Student: A histidine sits among the methionines and other greasy residues of this site. What protein is it in?

Tutor: A MarR family transcriptional regulator from Christensenella hongkongensis, or possibly one domain of it. Every structure and change in binding here is computed, with no measurement to confirm it.

Student: The target sequence is: MNDTRPKTVGMEIKKLSHLIMREISKMSKDMPIPSPPTEMQVRVVDYLLRAGGQEVVQKDLEEAFTIRKSTVSRLLDSLEQKGIVKRLPVSGDARLKRLVIADEALENHTRMMKKAAEMENRMLEGVTEEERETFFRVIDKIKDNLK

The starting binder, a 90-residue minibinder, is: MRELTREEIAEILREVRREFKGFTPEDLEENFFWFWEAIPIQRGEDDDDDDDDDEEDQSKFRLFMALFRVLFRYILRNNDDEDEDDDDDR

Predicted complex (target, then binder):
Amino acid sequence: MNDTRPKTVGMEIKKLSHLIMREISKMSKDMPIPSPPTEMQVRVVDYLLRAGGQEVVQKDLEEAFTIRKSTVSRLLDSLEQKGIVKRLPVSGDARLKRLVIADEALENHTRMMKKAAEMENRMLEGVTEEERETFFRVIDKIKDNLK
Amino acid sequence: MRELTREEIAEILREVRREFKGFTPEDLEENFFWFWEAIPIQRGEDDDDDDDDDEEDQSKFRLFMALFRVLFRYILRNNDDEDEDDDDDR
Repeated sequence: MNDTRPKTVGMEIKKLSHLIMREISKMSKDMPIPSPPTEMQVRVVDYLLRAGGQEVVQKDLEEAFTIRKSTVSRLLDSLEQKGIVKRLPVSGDARLKRLVIADEALENHTRMMKKAAEMENRMLEGVTEEERETFFRVIDKIKDNLK
Repeated sequence: MRELTREEIAEILREVRREFKGFTPEDLEENFFWFWEAIPIQRGEDDDDDDDDDEEDQSKFRLFMALFRVLFRYILRNNDDEDEDDDDDR
């Protein structure tokens, strides 16, 4: 049922914000809740990604970051617990472990990116390109008036 | 929720690269801040926020976004590798 009563811009913006937050809340119920990394863990992940197909072992991290074996071991334990890194046997030597980015971490980021895109696309469903451009123009004017 | 196969992950990554073509990781952070901010971020088990330095702490959200940018840069790199071959005509 359409509501034809008068509206204000302020109230409609508030309603949109509420609807958006509600939908994100629904989406997040199906997602693994991420555990934030430490700054050093981010640097380790970046190092592993830059290594590409090159086999990286714990000693490589000790040397690259100039940190103690016990510190690297603790970082890796945490990254493995968070599902970001895995330790796999090196071919031909099961005692030596190579470090890789877990497929789960890429999957989680990919799912989050896809959900963000889906949300944006859902909001624009049935909205023409002309309407979208006009909407941004109007929003810019409103923002300018509010400084 | 079931794990995705490598093929499913690859297809989603191709879809994401098409959807966000032209966006830097910084563009994505800015333009989707409303979405990223709303995701509940778990407090880290090893992270004791007994440190009172707010600027040093730099919210758990910022660290989460830093990891996101690193992984997204990796996703975009596969596309840039094809473009880099064309760029080397000079």

With the binder replacements Q42A and D46Q, is predicted binding stronger or weaker?

Tutor: Stronger, so this becomes the parent sequence, the best so far. Q42, in binder helix 2, only grazes the target's I33 to P36 loop, whereas alanine rests against target M21, I24 and S25. A small nonpolar group plausibly suits that helix face. Binder loop position 46 makes no lasting contact either way, though its contribution cannot be separated.

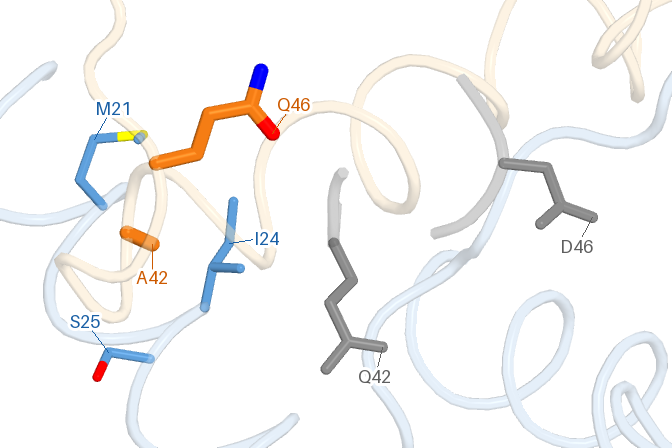
Q42A and D46Q near target M21, I24 and S25, with the old binder laid onto the new pose, old side chains gray, new ones orange and target residues blue. Dashes in these pictures mark polar contacts in a single prediction; the description keeps to bonds found in a majority of the models.

Student: Is the design with L63N and Y74A predicted to be the better binder?

Tutor: No, predicted comparable, and the parent sequence stays. In helix 3, N63 keeps leucine's contacts with target P37, T38 and E39 and adds a hydrogen bond to the P37 backbone. A74 still reaches target L49 but loses L106. Gain and loss may cancel.

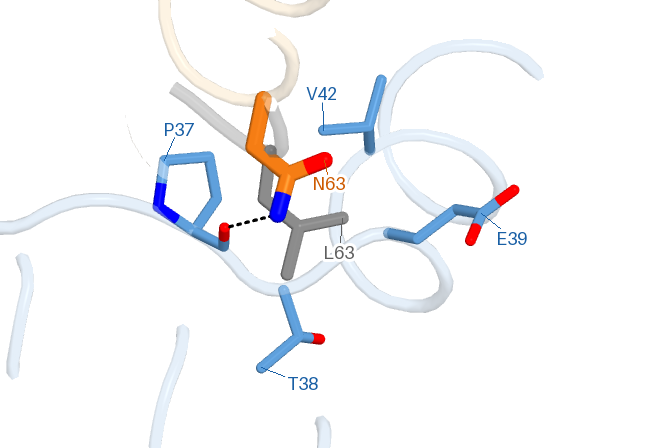
L63N with target P37, T38, E39 and V42.

Student: Should I expect R6Y and E45F to leave binding intact, or change it?

Tutor: Expect a change for the worse, so neither is kept. R6, in helix 1, forms a salt bridge with target D103, which tyrosine cannot do, and binder loop residue E45 lies against target I33. The new complex is too uncertain to show which replacement matters.

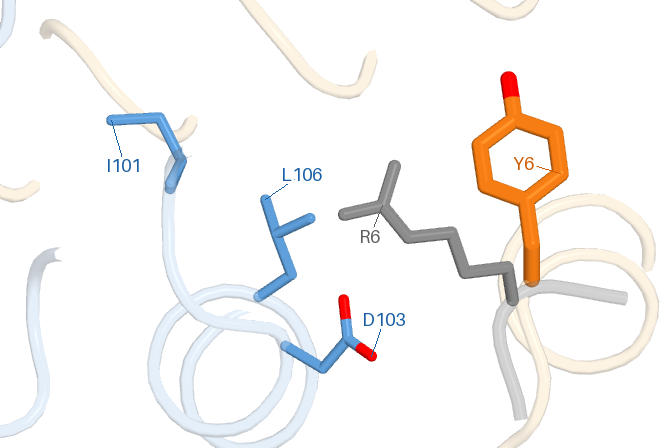
R6Y with target I101, D103 and L106.

Student: Is L4S with W36L a predicted upgrade?

Tutor: Yes, an upgrade, and both carry forward. S4, in helix 1, gives up leucine's contacts with target E107 and R111. L36, in helix 2, keeps target M112 but loses P34. Those losses don't explain a gain, but binder R2 now pairs with target D103 in place of R6, so the N-terminus may sit more favorably.

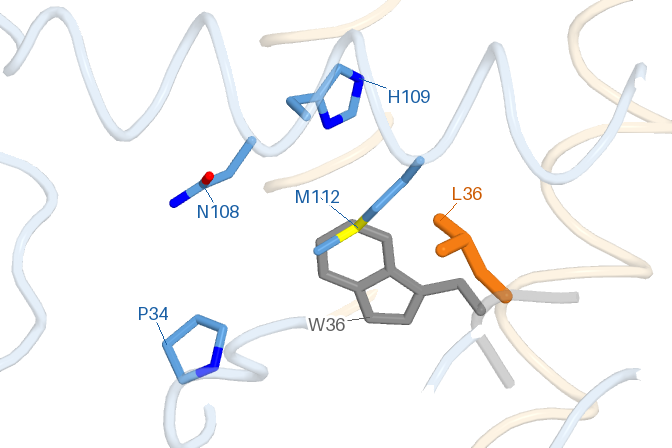
W36L with target P34, N108, H109 and M112.

Student: With F35I and R43K, does the modelled binder hold on more tightly than the parent sequence?

Tutor: No, far less tightly, and both are dropped. In helix 2, F35 spans target I24, K115, A116 and M119, while R43 hydrogen-bonds to the target's S28 backbone. Isoleucine may be too short to bridge that surface, but there is no reliable structure to check.

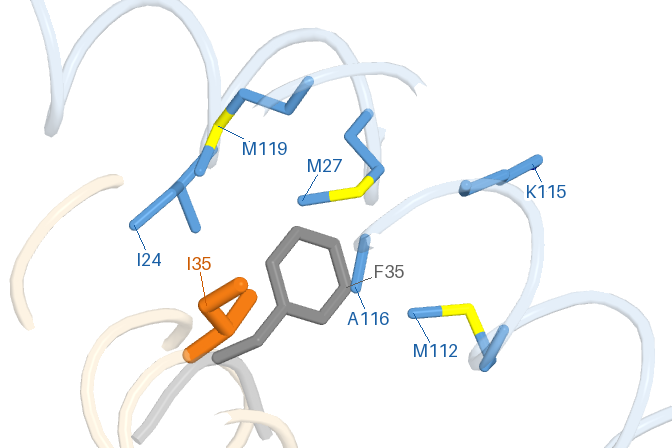
F35I with target I24, M27, M112, K115, A116 and M119.

Student: Is predicted binding diminished by F20Y, R43M, K60F and A66V?

Tutor: Yes, greatly, so the parent sequence stands. Beforehand, binder loop residue F20 lies on target A117 and E120, and in helix 3, K60 meets target P36 and A66 skims target V42. Methionine lacks the side-chain hydrogen-bond donors of R43, and valine could crowd the interface. With no trustworthy placement, the cause stays open.

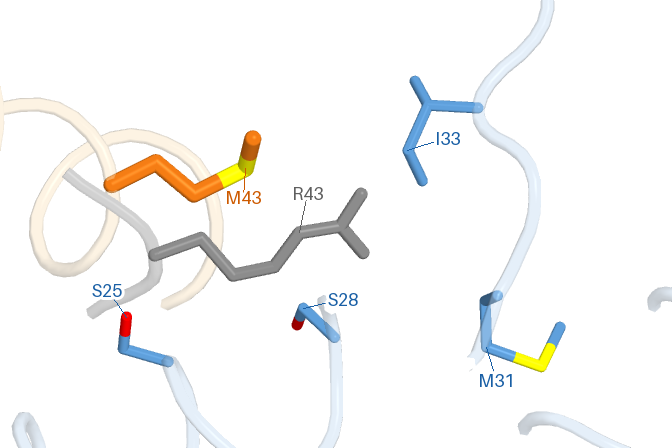
R43M with target S25, S28, M31 and I33.

Student: For P40M with A66G, which word fits the prediction, stronger or weaker?

Tutor: Stronger, and both join the parent sequence. P40, in helix 2, has no lasting contact, while methionine reaches target I33 and binder R43 gains a hydrogen bond to the target's M31 backbone. Like alanine, G66 only brushes target V42. The added nonpolar contact is a plausible reason, as is removing a proline from a helix.

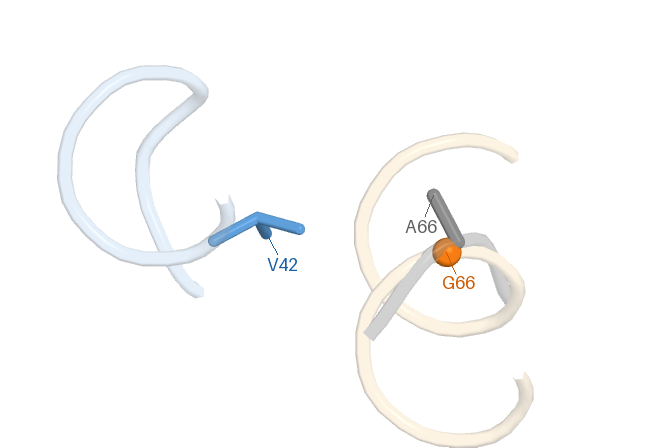
A66G beside target V42.

Student: Do R2I, E8R, A42V and L71H give a better predicted binder?

Tutor: No, a far worse one, which is set aside. I2 forfeits arginine's salt bridges with target D103, E104 and E107. R8, in helix 1, swaps a bridge to target R111 for one to E107. V42 adds contact with target M21, and H71, in helix 3, hydrogen-bonds to target H109 and touches L106. The lost charge pairs, or a polar ring in greasy surroundings, may outweigh those additions.

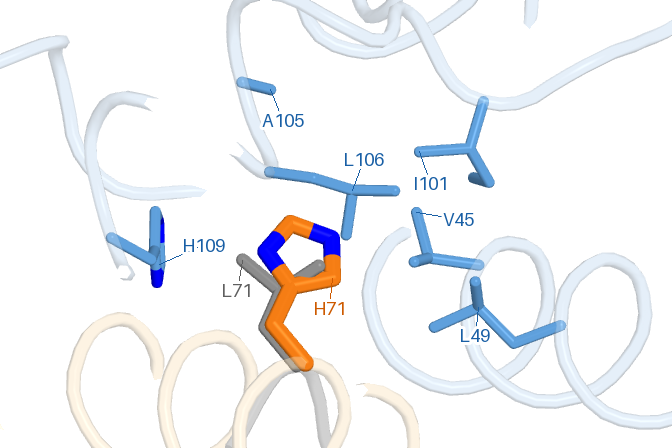
L71H with target V45, L49, I101, A105, L106 and H109.

Student: Would you expect V16K and L71S to change binding?

Tutor: Yes, I'd expect it to be much worse, so both go. V16, in helix 1, rests on target M113, and L71 on target H109. No convincing complex emerges, but putting a charge and a small hydroxyl in those places probably spoils hydrophobic packing.

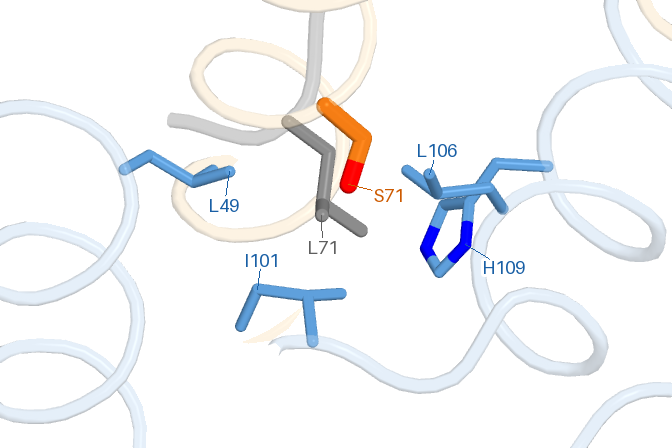
L71S with target L49, I101, L106 and H109.

Student: Are A42K, L63Y, F68L and L76A an upgrade in the predictions?

Tutor: No, a steep downgrade, and none is retained. In the parent sequence, A42 sits against target S25 and L63 against target P37 to E39. In helix 3, F68 covers target H109 and M112, and L76 hardly reaches M113. Lysine and tyrosine may be too bulky, though the new arrangement is too doubtful to tell.

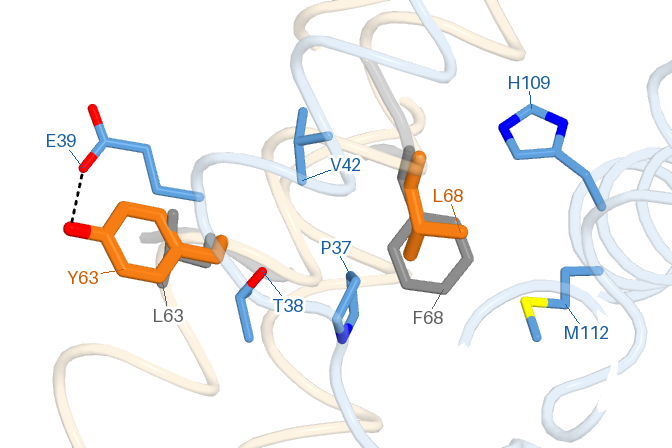
L63Y and F68L with target P37, T38, E39, V42, H109 and M112.

Student: Does the design with E8W, W34F, L36R and F64I bind more tightly, as computed?

Tutor: No, much less tightly by that prediction, and it is discarded. It removes the E8 salt bridge to target R111 and puts a charge near target M112. It also shrinks W34, in helix 2 on target I20 and I24, and F64, in helix 3 along the target's I33 to P37 loop. Any of these could hurt, and no dependable structure separates them.

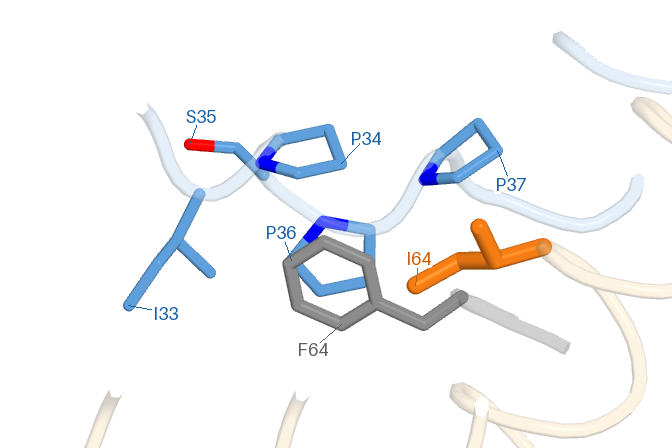
F64I along the target loop from I33 to P37.

Student: Do R2L and I39L diminish predicted binding?

Tutor: Yes, so the parent sequence holds. L2 keeps a backbone hydrogen bond to target D103 but loses all the salt bridges to that acidic patch. L39, in helix 2, stays on target I24 and S28, trading M31 for I33 and M112. The lost positive charge seems the likelier cause, as R2I also appears in a poorer design.

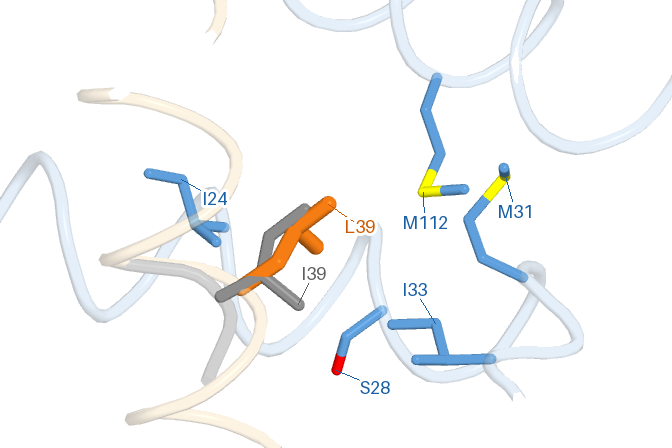
I39L with target I24, S28, M31, I33 and M112.

Student: Is predicted binding stronger or weaker with I12A and L36K?

Tutor: Far weaker, and neither stays. I12, in helix 1, lies across target T110, R111 and K114, but alanine reaches only K114, and binder I9 loses T110 too. K36 gives up leucine's faint contact with target M112. Thinner packing and a charge beside a greasy surface could both contribute.

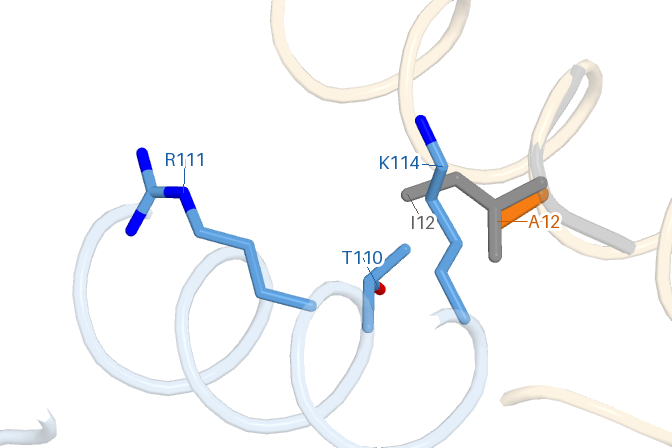
I12A with target T110, R111 and K114.

Student: Is the E19V and F32I design predicted to bind better?

Tutor: Yes, predicted better, making it the parent sequence. V19, in helix 1, keeps target A117 and N121 and adds E120. I32, in helix 2, keeps target M113 and adds A116. Both extend the packing, and removing a negative charge near target E120 may also help.

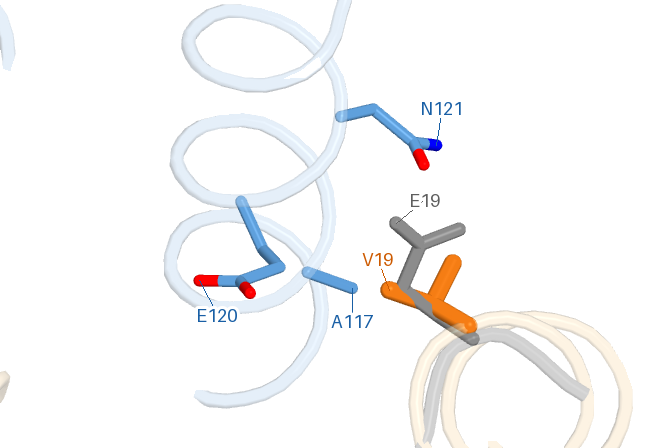
E19V with target A117, E120 and N121.

Student: Should I expect R43K and F68A to leave binding intact?

Tutor: Yes, expect it about intact, so the parent sequence is unchanged. K43 preserves the hydrogen bonds to the target's S28 and M31 backbone. A68 loses most contact with target H109 and M112, but binder F72 and I75 appear to compensate. Tolerance of lysine here points to F35I as the likelier problem in their earlier pairing.

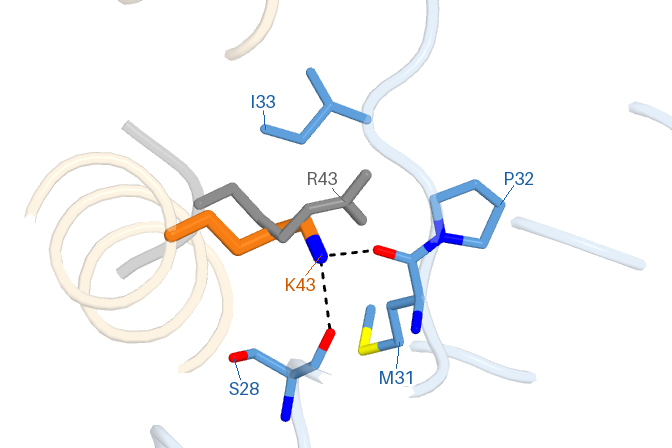
R43K with target S28, M31, P32 and I33.

Student: Do the predictions make L13M, L36F, I39L and L63N an upgrade?

Tutor: Yes, and all are carried forward. M13, in helix 1, stays on target M113. F36 spreads from target M112 to H109 and M113, L39 adds target M27, and N63 again hydrogen-bonds to the target's P37 backbone. Fuller coverage of the methionines is a reasonable explanation, but L39 and N63 also occur in designs that don't improve, and no replacement earns sole credit.

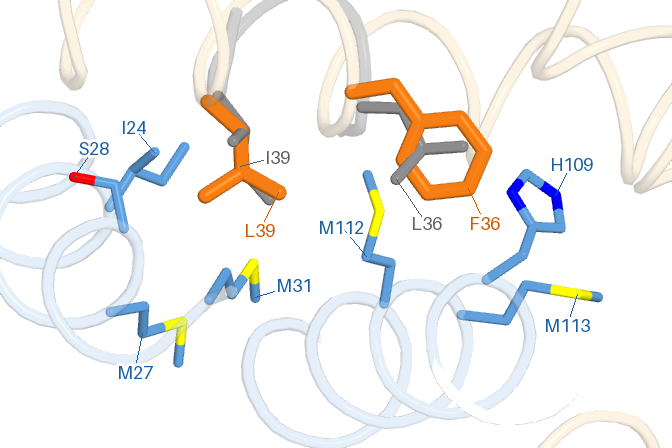
I39L and L36F with target I24, M27, S28, M31, H109, M112 and M113.

Student: With F68E and Y74W, is modelled binding tighter than for the parent sequence?

Tutor: No, about as tight, so neither is adopted. E68 loses packing on target H109 and M112 but hydrogen-bonds to H109. W74 covers target L49 and L106, as tyrosine does. Both positions seem tolerant.

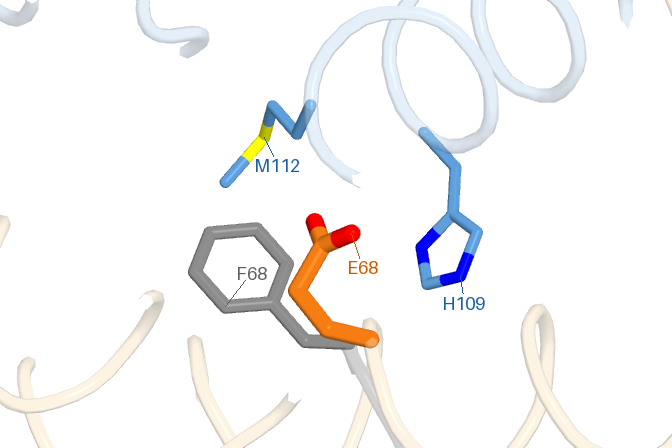
F68E with target H109 and M112.

Student: Which design is best overall?

Tutor: The one completed by L13M, L36F, I39L and L63N. It is predicted to bind far better than the start, with a confidently modelled interface.

Its sequence is: MRESTREEIAEIMREVRRVFKGFTPEDLEENIFWFFEALMIARGEQDDDDDDDDEEDQSKFRNFMGLFRVLFRYILRNNDDEDEDDDDDR

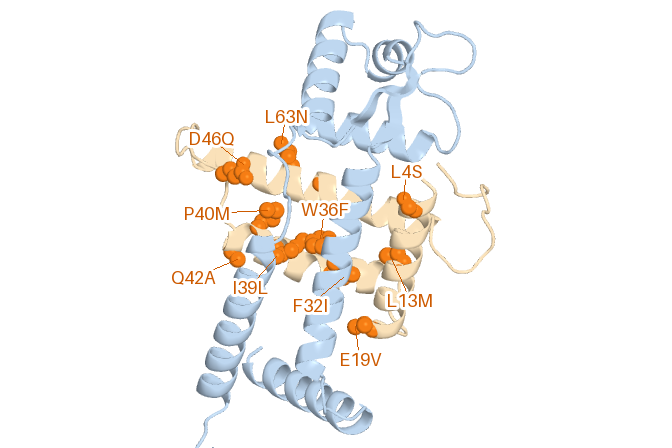
The final complex, with the target pale blue, the binder pale orange and side chains that differ from the start as orange spheres.

Student: What does this target want from a binder?

Tutor: The predictions favor broad nonpolar coverage. Binder I12, M13, V16, V19, F36 and L71 line the target helix from H109 to N121. W34, F35 and L39 gather around target I24, while M40 and F64 meet the loop beginning at I33.

They also favor particular polar partners: arginine at binder position 2 for target D103, E104 and E107, and arginine or lysine at 43 for the S28 and M31 backbone. Asparagine at 63 can bond to the target's P37 backbone. Small residues suit binder positions 42 and 66, while 68 and 74 accept variety.

The predictions argue against removing the charge at 2, shrinking 12, 34, 35 or 64, placing charges at 16 or 36, and making 71 polar. These replacements all come in combinations, so each warning is an inference.